Side-chain replacements in a minibinder against Tsx

The target was the ion channel protein Tsx from Fusobacteriia: MRKALLGLTLLTTGLVANAEHYSQDINKNDDLFFNFKIMHGEDQKNPFGQQDDTYLELEFGGRKGILDLYGYVDLKNFAGSTDDDSYGGDNFFAEIKPRFSIDGMTGKDLSIGPFKEWYISTWIKAGDSGAFGGLWHNGIGLGTDVEVPWFGTTGLSLLSTYKREDFGSSAEGHWDGYSLQWNWFKPLHFFENGSFVSYQGYVTYDFGADKIAEDAGRTKDSLQWYNGIYWHNSDWAIGYGLKVFNNMANFDDGSSATGVKQETSGVGHYFDIGYKF

The starting design was a 93-residue minibinder: GLYLLVFQDEDDPDDFEIEVILDTDDGEEVVLTVDYNAEKDPDYAVAIVQVGKDWAAVEIIKDDDGRYLTVNLYKITKQGRLYFLDQVRVRLN

Structure prediction before any mutation:
């Protein structure tokens, strides 16, 4: 049943000057972003790392054609605090997750039930750990956007991983393990001044790392689970995150086999203030 | 793209049906329908629906004097960016 009011044309004429209709191809949201963030973590469970740290994050990505990009660069120990348990001074960590739409490459709607778009998912992460070596993992696999009932559409990927550098482990130079990655963003409440609150987060579940697990103090599985509540306006986001860790980065919690006692399981707290370019 | 249609009931001028329309190459789809009564419902209301990976938000505002109903449409991306897309303003009697 469709009835249109003649009054709609009157209002749209006067107010449309500040609005444009969204692109017709919703899967081609040409919507690039760049965020500058100051982050403070408390009780972080990273291997060799400071549990309390203030760091900078440069976060970027968006959708352009077939590319769905997410990435960030962290500059740790930014505030000049050097209470470093295991790392050298300056820490650098980067993660880039390009996804290439198979629907876009084929020009076909490949959706099946709750799986709304399909991707070749790729993953690069790199960082240093001072005296304990470095990290450089590469991943490739299949990704999809999954509709979760009562919640919304979320991102899901399953990747096989190549460990170019992994703290000197037996896995270096090998394909070892898999990563199941899930992420979401859900607006919860919208305020009259145009700001809103969101629930957003991710899971990274790494598993089947047989080569890493040959080394003392290393595990086959690793879990990260981030849960954030964020206030947003057009320029800023301010948030709190609760992160659950289990054997972070495949380091066995409580083990001293690496030369330091690892604290890689538990709950950490994150405070985030970001500017949206 | 996304846009608003607002329908006023011919028999009850306080009853509105607000629709968010997704217009694609394959035609138009109604992605959200909101029923609103200007006499009975709150002066400020929001409805949110996911469209693809992004979100559409419909904001309904009745002014303090009860003379106008303003309906705003926003897009919220999965990275939290907010875009104003459309507005319909209706005079109330």

All structures and the effects of all sequence changes were predicted by computer, not measured.

The first round replaced Y with V at binder position 44, and predicted affinity decreased sharply. In the starting design, which served as the reference, Y44 on strand 4 lay against the target's F191 and E192 and hydrogen-bonded to their backbone. With valine, the binder could not be placed reliably. Valine has neither the ring nor the hydroxyl of tyrosine, so it probably could not maintain that grip.

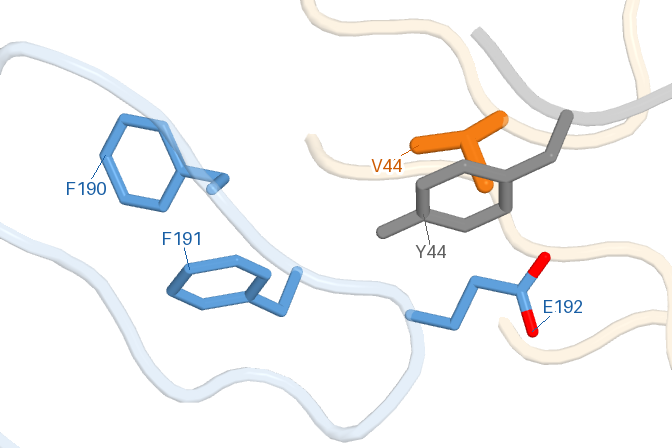
Y to V at position 44, with the old side chain in gray, the new one in orange and target residues F190, F191 and E192 in blue. The close-ups each come from a single predicted structure, whose polar contacts are dashed; the text goes by what most predictions agree on, which may be fewer bonds.

Replacing Y with N at position 3 left predicted binding about the same. Neither side chain made a steady contact with the target from this site on strand 1. The binder shifted and its Y83 stopped packing against the target's D31, at no evident cost. The reference kept its tyrosine.

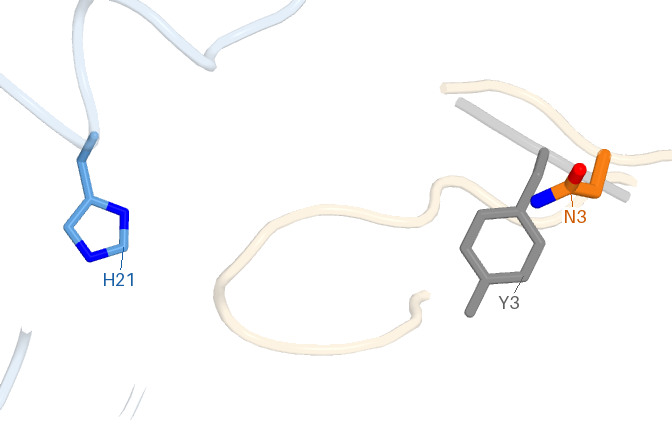
Y to N at position 3, shown with target residue H21.

Next came W to V at position 55, which was predicted to weaken binding. The tryptophan, on strand 5, had rested against the target's K186 and P187 and hydrogen-bonded to the backbone of F185. The valine variant had no dependable binding geometry and was dropped. A small side chain with no hydrogen-bond donor was probably a poor substitute for the broad indole ring.

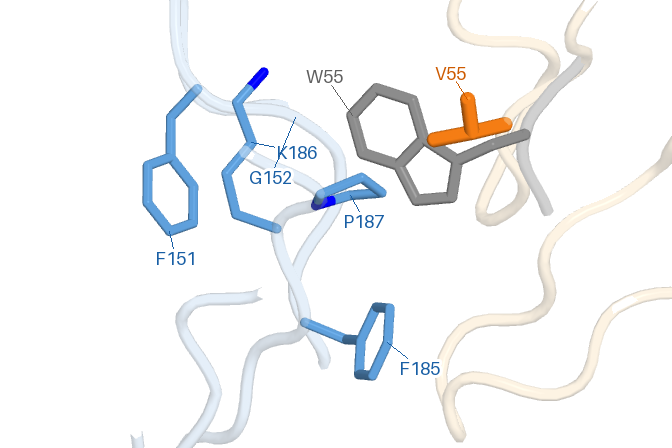
W to V at position 55, with target residues F151, G152, F185, K186 and P187.

E to V at position 59 was expected to hurt binding badly. This strand 5 glutamate only grazed the target's F191 and E192, yet with valine there the predicted complex became uncertain. Such light contact did not explain so large a loss, and the replacement was discarded.

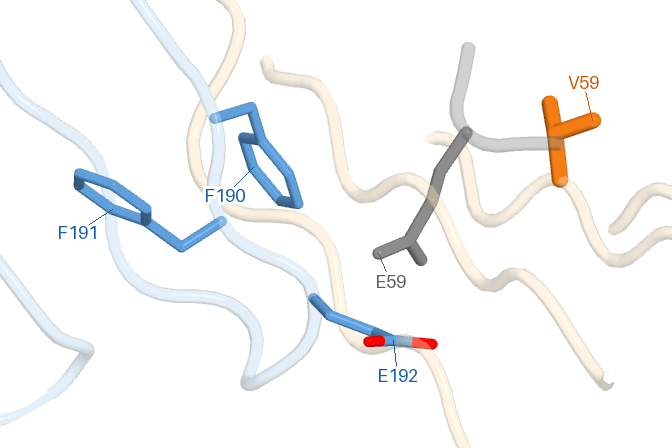
E to V at position 59, overlaid on the reference pose beside target residues F190, F191 and E192.

Another round at the same site, E to L at position 59, also greatly reduced predicted binding. Again no convincing placement emerged. Two hydrophobic side chains of different sizes had now fared alike, which suggested that this spot near the target's F191 and E192 preferred some polarity. The starting design remained the reference.

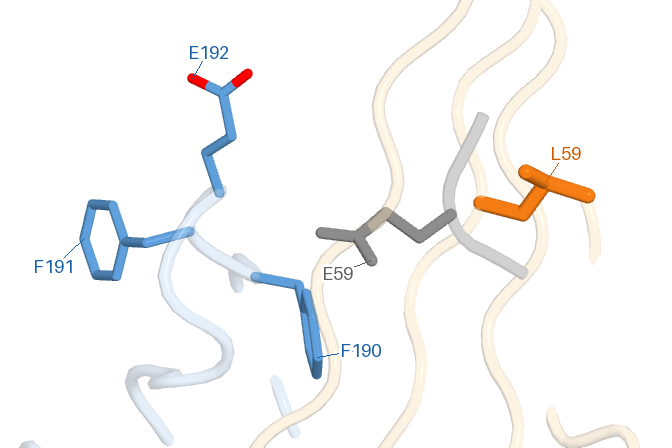
E to L at position 59, overlaid on the reference pose beside target residues F190, F191 and E192.

With Q to E at position 87, predicted affinity increased. The replacement added a negative charge to strand 7, but neither residue touched the target consistently. The binder shifted, and its D54 lost a hydrogen bond to the target's N29. The contacts offered no clear reason for the gain, but this variant became the reference.

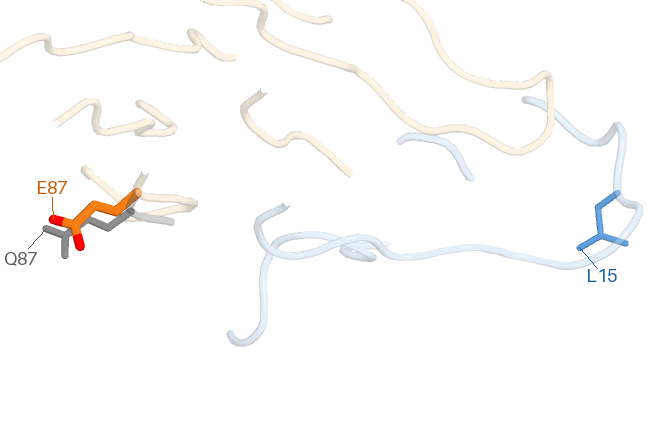
Q to E at position 87, shown with target residue L15.

D to L at position 25 made little difference to predicted binding. The aspartate in this binder loop had no steady partner, whereas leucine leaned on the target's E20 and Q24, and its backbone hydrogen-bonded to Q24. Elsewhere, binder Y44 and T77 gained hydrogen bonds, and Y74 took over from I48 in contacting the target's F190. The extra contacts brought no clear benefit, so the replacement was not kept.

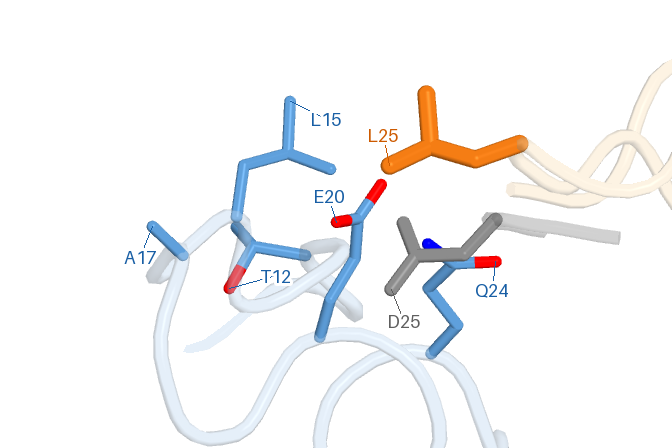
D to L at position 25, with target residues T12, L15, A17, E20 and Q24.

W to Q at position 55 reduced predicted binding. In the reference, tryptophan covered the target's G152, K186 and P187 and hydrogen-bonded to the backbone of F185. Glutamine retained only the contact with P187. The losses also spread: binder K53 gave up its hydrogen bond to target Y119, and binder A57 and I76 came away from target F190 and F185, respectively. Taken with the valine result, this suggested that the site needed tryptophan's large, flat surface, and W55 stayed.

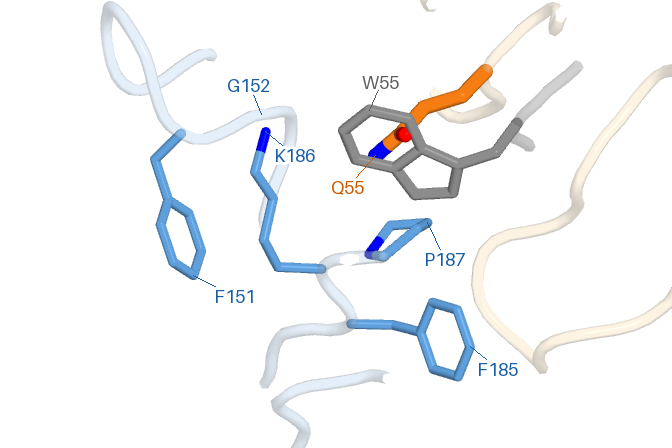
W to Q at position 55, with target residues F151, G152, F185, K186 and P187.

V to S at position 46 was predicted to strengthen binding greatly. Valine, on strand 4, had simply packed against the target's F190. Serine kept that contact and added a hydrogen bond to the F190 backbone. As the binder shifted, its Y44 gained hydrogen bonds to the backbone of F190 and E192, and its I48 met the target's P187, although its I76 lost touch with F190. A small hydroxyl-bearing side chain plausibly suited this accessible stretch of target backbone, whose polar groups valine could not satisfy. The design carrying both S46 and E87 became the reference.

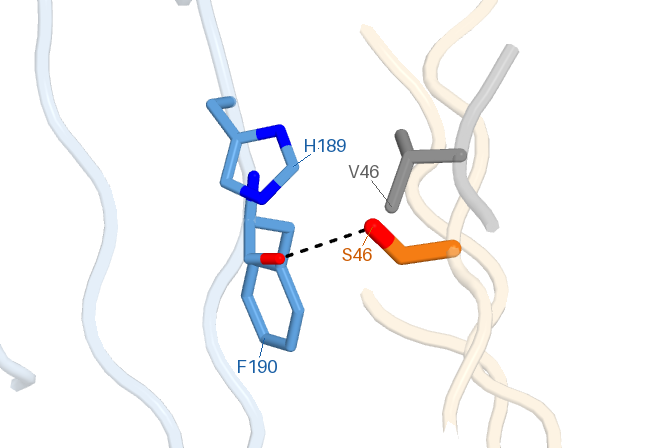
V to S at position 46, with target residues H189 and F190.

Predicted affinity held roughly steady after E to D at position 17. The glutamate on strand 2 had packed against the target's R2 and formed a salt bridge with it, and the shorter aspartate did neither. In the shifted pose, binder K53 reached target T153, while binder Y44 lost its hydrogen bond to F190. The salt bridge appeared dispensable, and the reference stood.

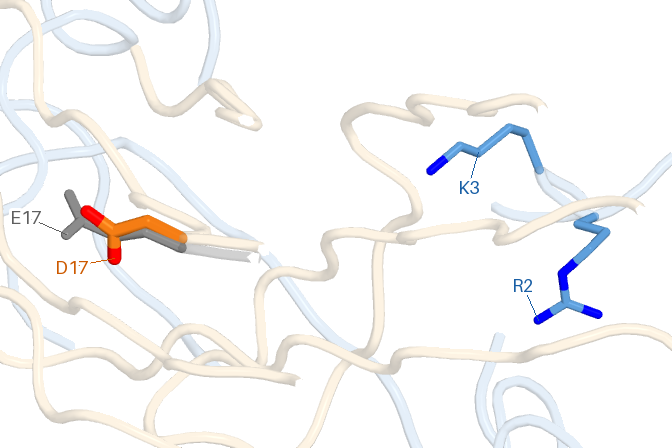
E to D at position 17, with target residues R2 and K3.

R to T at position 81 left predicted binding essentially unchanged. From strand 7, arginine had lain against the target's F33 and hydrogen-bonded to the backbone of F277. Threonine only brushed F33, and binder S46 stopped packing against target F190. The arginine's contacts apparently contributed little, but threonine offered no advantage and was not adopted.

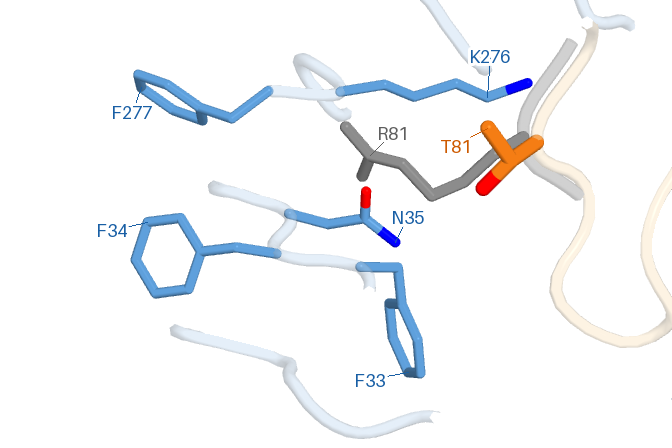
R to T at position 81, with target residues F33, F34, N35, K276 and F277.

D to E at position 23 was expected neither to help nor to hurt appreciably. The strand 2 aspartate made only glancing contact with the target's Q24. With glutamate the binder shifted, and the longer side chain found no lasting partner. The reference kept D23.

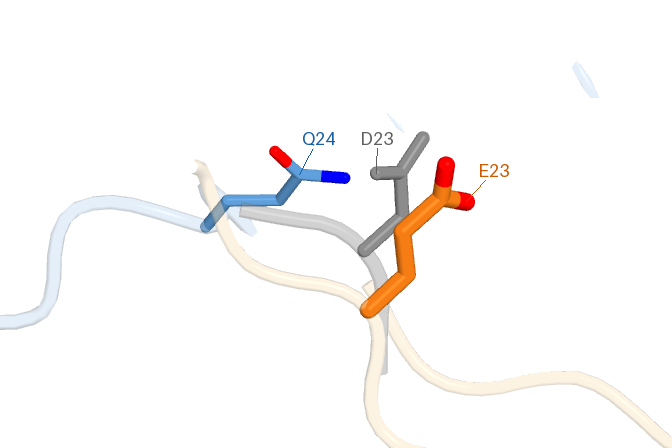
D to E at position 23, shown with target residue Q24.

After Q to R at position 8, predicted affinity was much as before. Glutamine on strand 1 had touched the target's L5, while arginine had no regular contact. The binder moved, bringing its L82 against the target's S234. Contact with L5 seemed unimportant, and the replacement was set aside.

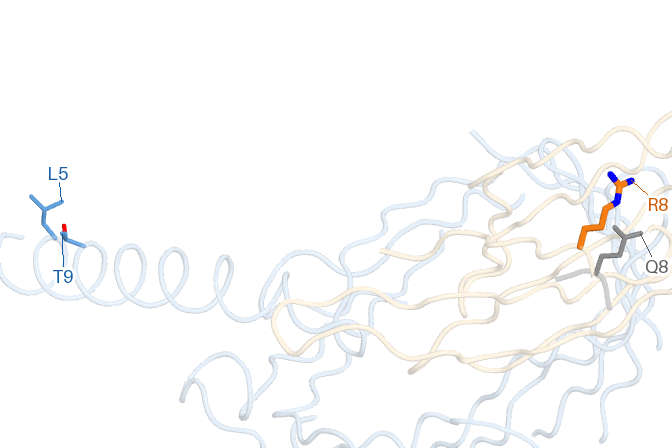
Q to R at position 8, with target residues L5 and T9.

E to T at position 59 improved predicted binding. In the current reference the glutamate packed against the target's F190, and threonine did the same. The differences lay elsewhere: binder I61, I76 and L82 gained contacts with target E192, F190 and S234, respectively, while S46 lost its packing against F190 but kept its hydrogen bond. Threonine resembles valine in shape but carries a hydroxyl, so it may have allowed a closer fit while preserving the polarity that valine and leucine lacked. Those two were tried before S46 and E87 were in place, however, so the comparison was not a clean one. T59 was carried forward.

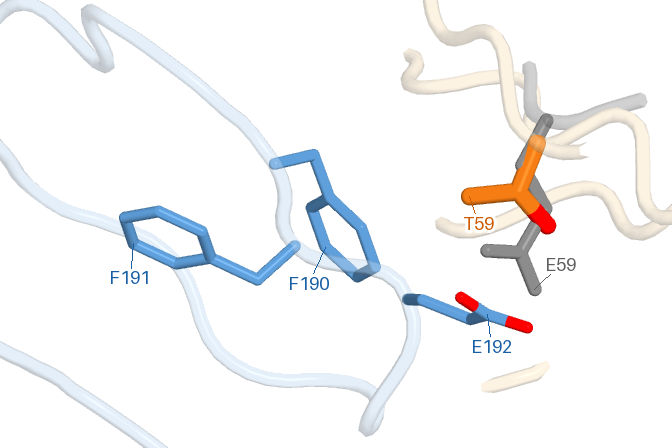
E to T at position 59, with target residues F190, F191 and E192.

The best design overall combined Q to E at position 87, V to S at position 46 and E to T at position 59, and its predicted binding was far better than that of the starting design. Its sequence was: GLYLLVFQDEDDPDDFEIEVILDTDDGEEVVLTVDYNAEKDPDYASAIVQVGKDWAAVTIIKDDDGRYLTVNLYKITKQGRLYFLDEVRVRLN

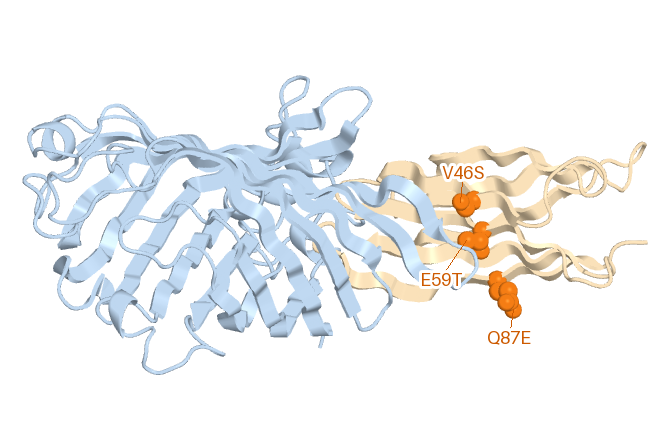
The whole final complex, with the target in pale blue, the binder in pale orange and the side chains that differ from the start as orange spheres.

Taken together, the predictions favored a binder that gripped the target from F185 to E192, pairing hydrogen bonds to its backbone with packing against its side chains. That called for large aromatics able to donate a hydrogen bond at binder positions 44 (Y) and 55 (W), and small hydroxyl-bearing residues at 46 (S) and 59 (T). Glutamate was preferred to glutamine at 87, for no reason visible in the contacts. Binder I48, A57, Y74, I76 and L82 formed a hydrophobic surface around the target's F190, while binder K53 made salt bridges with target E117 and D145, and binder K78 with target D68, although none of these positions was varied.

The predictions argued against trading Y44 or W55 for smaller side chains, and against purely hydrophobic valine at 46 or valine and leucine at 59. They were largely indifferent to the replacement at 81 and to contacts gained or lost with the target's N-terminal stretch, from R2 to Q24.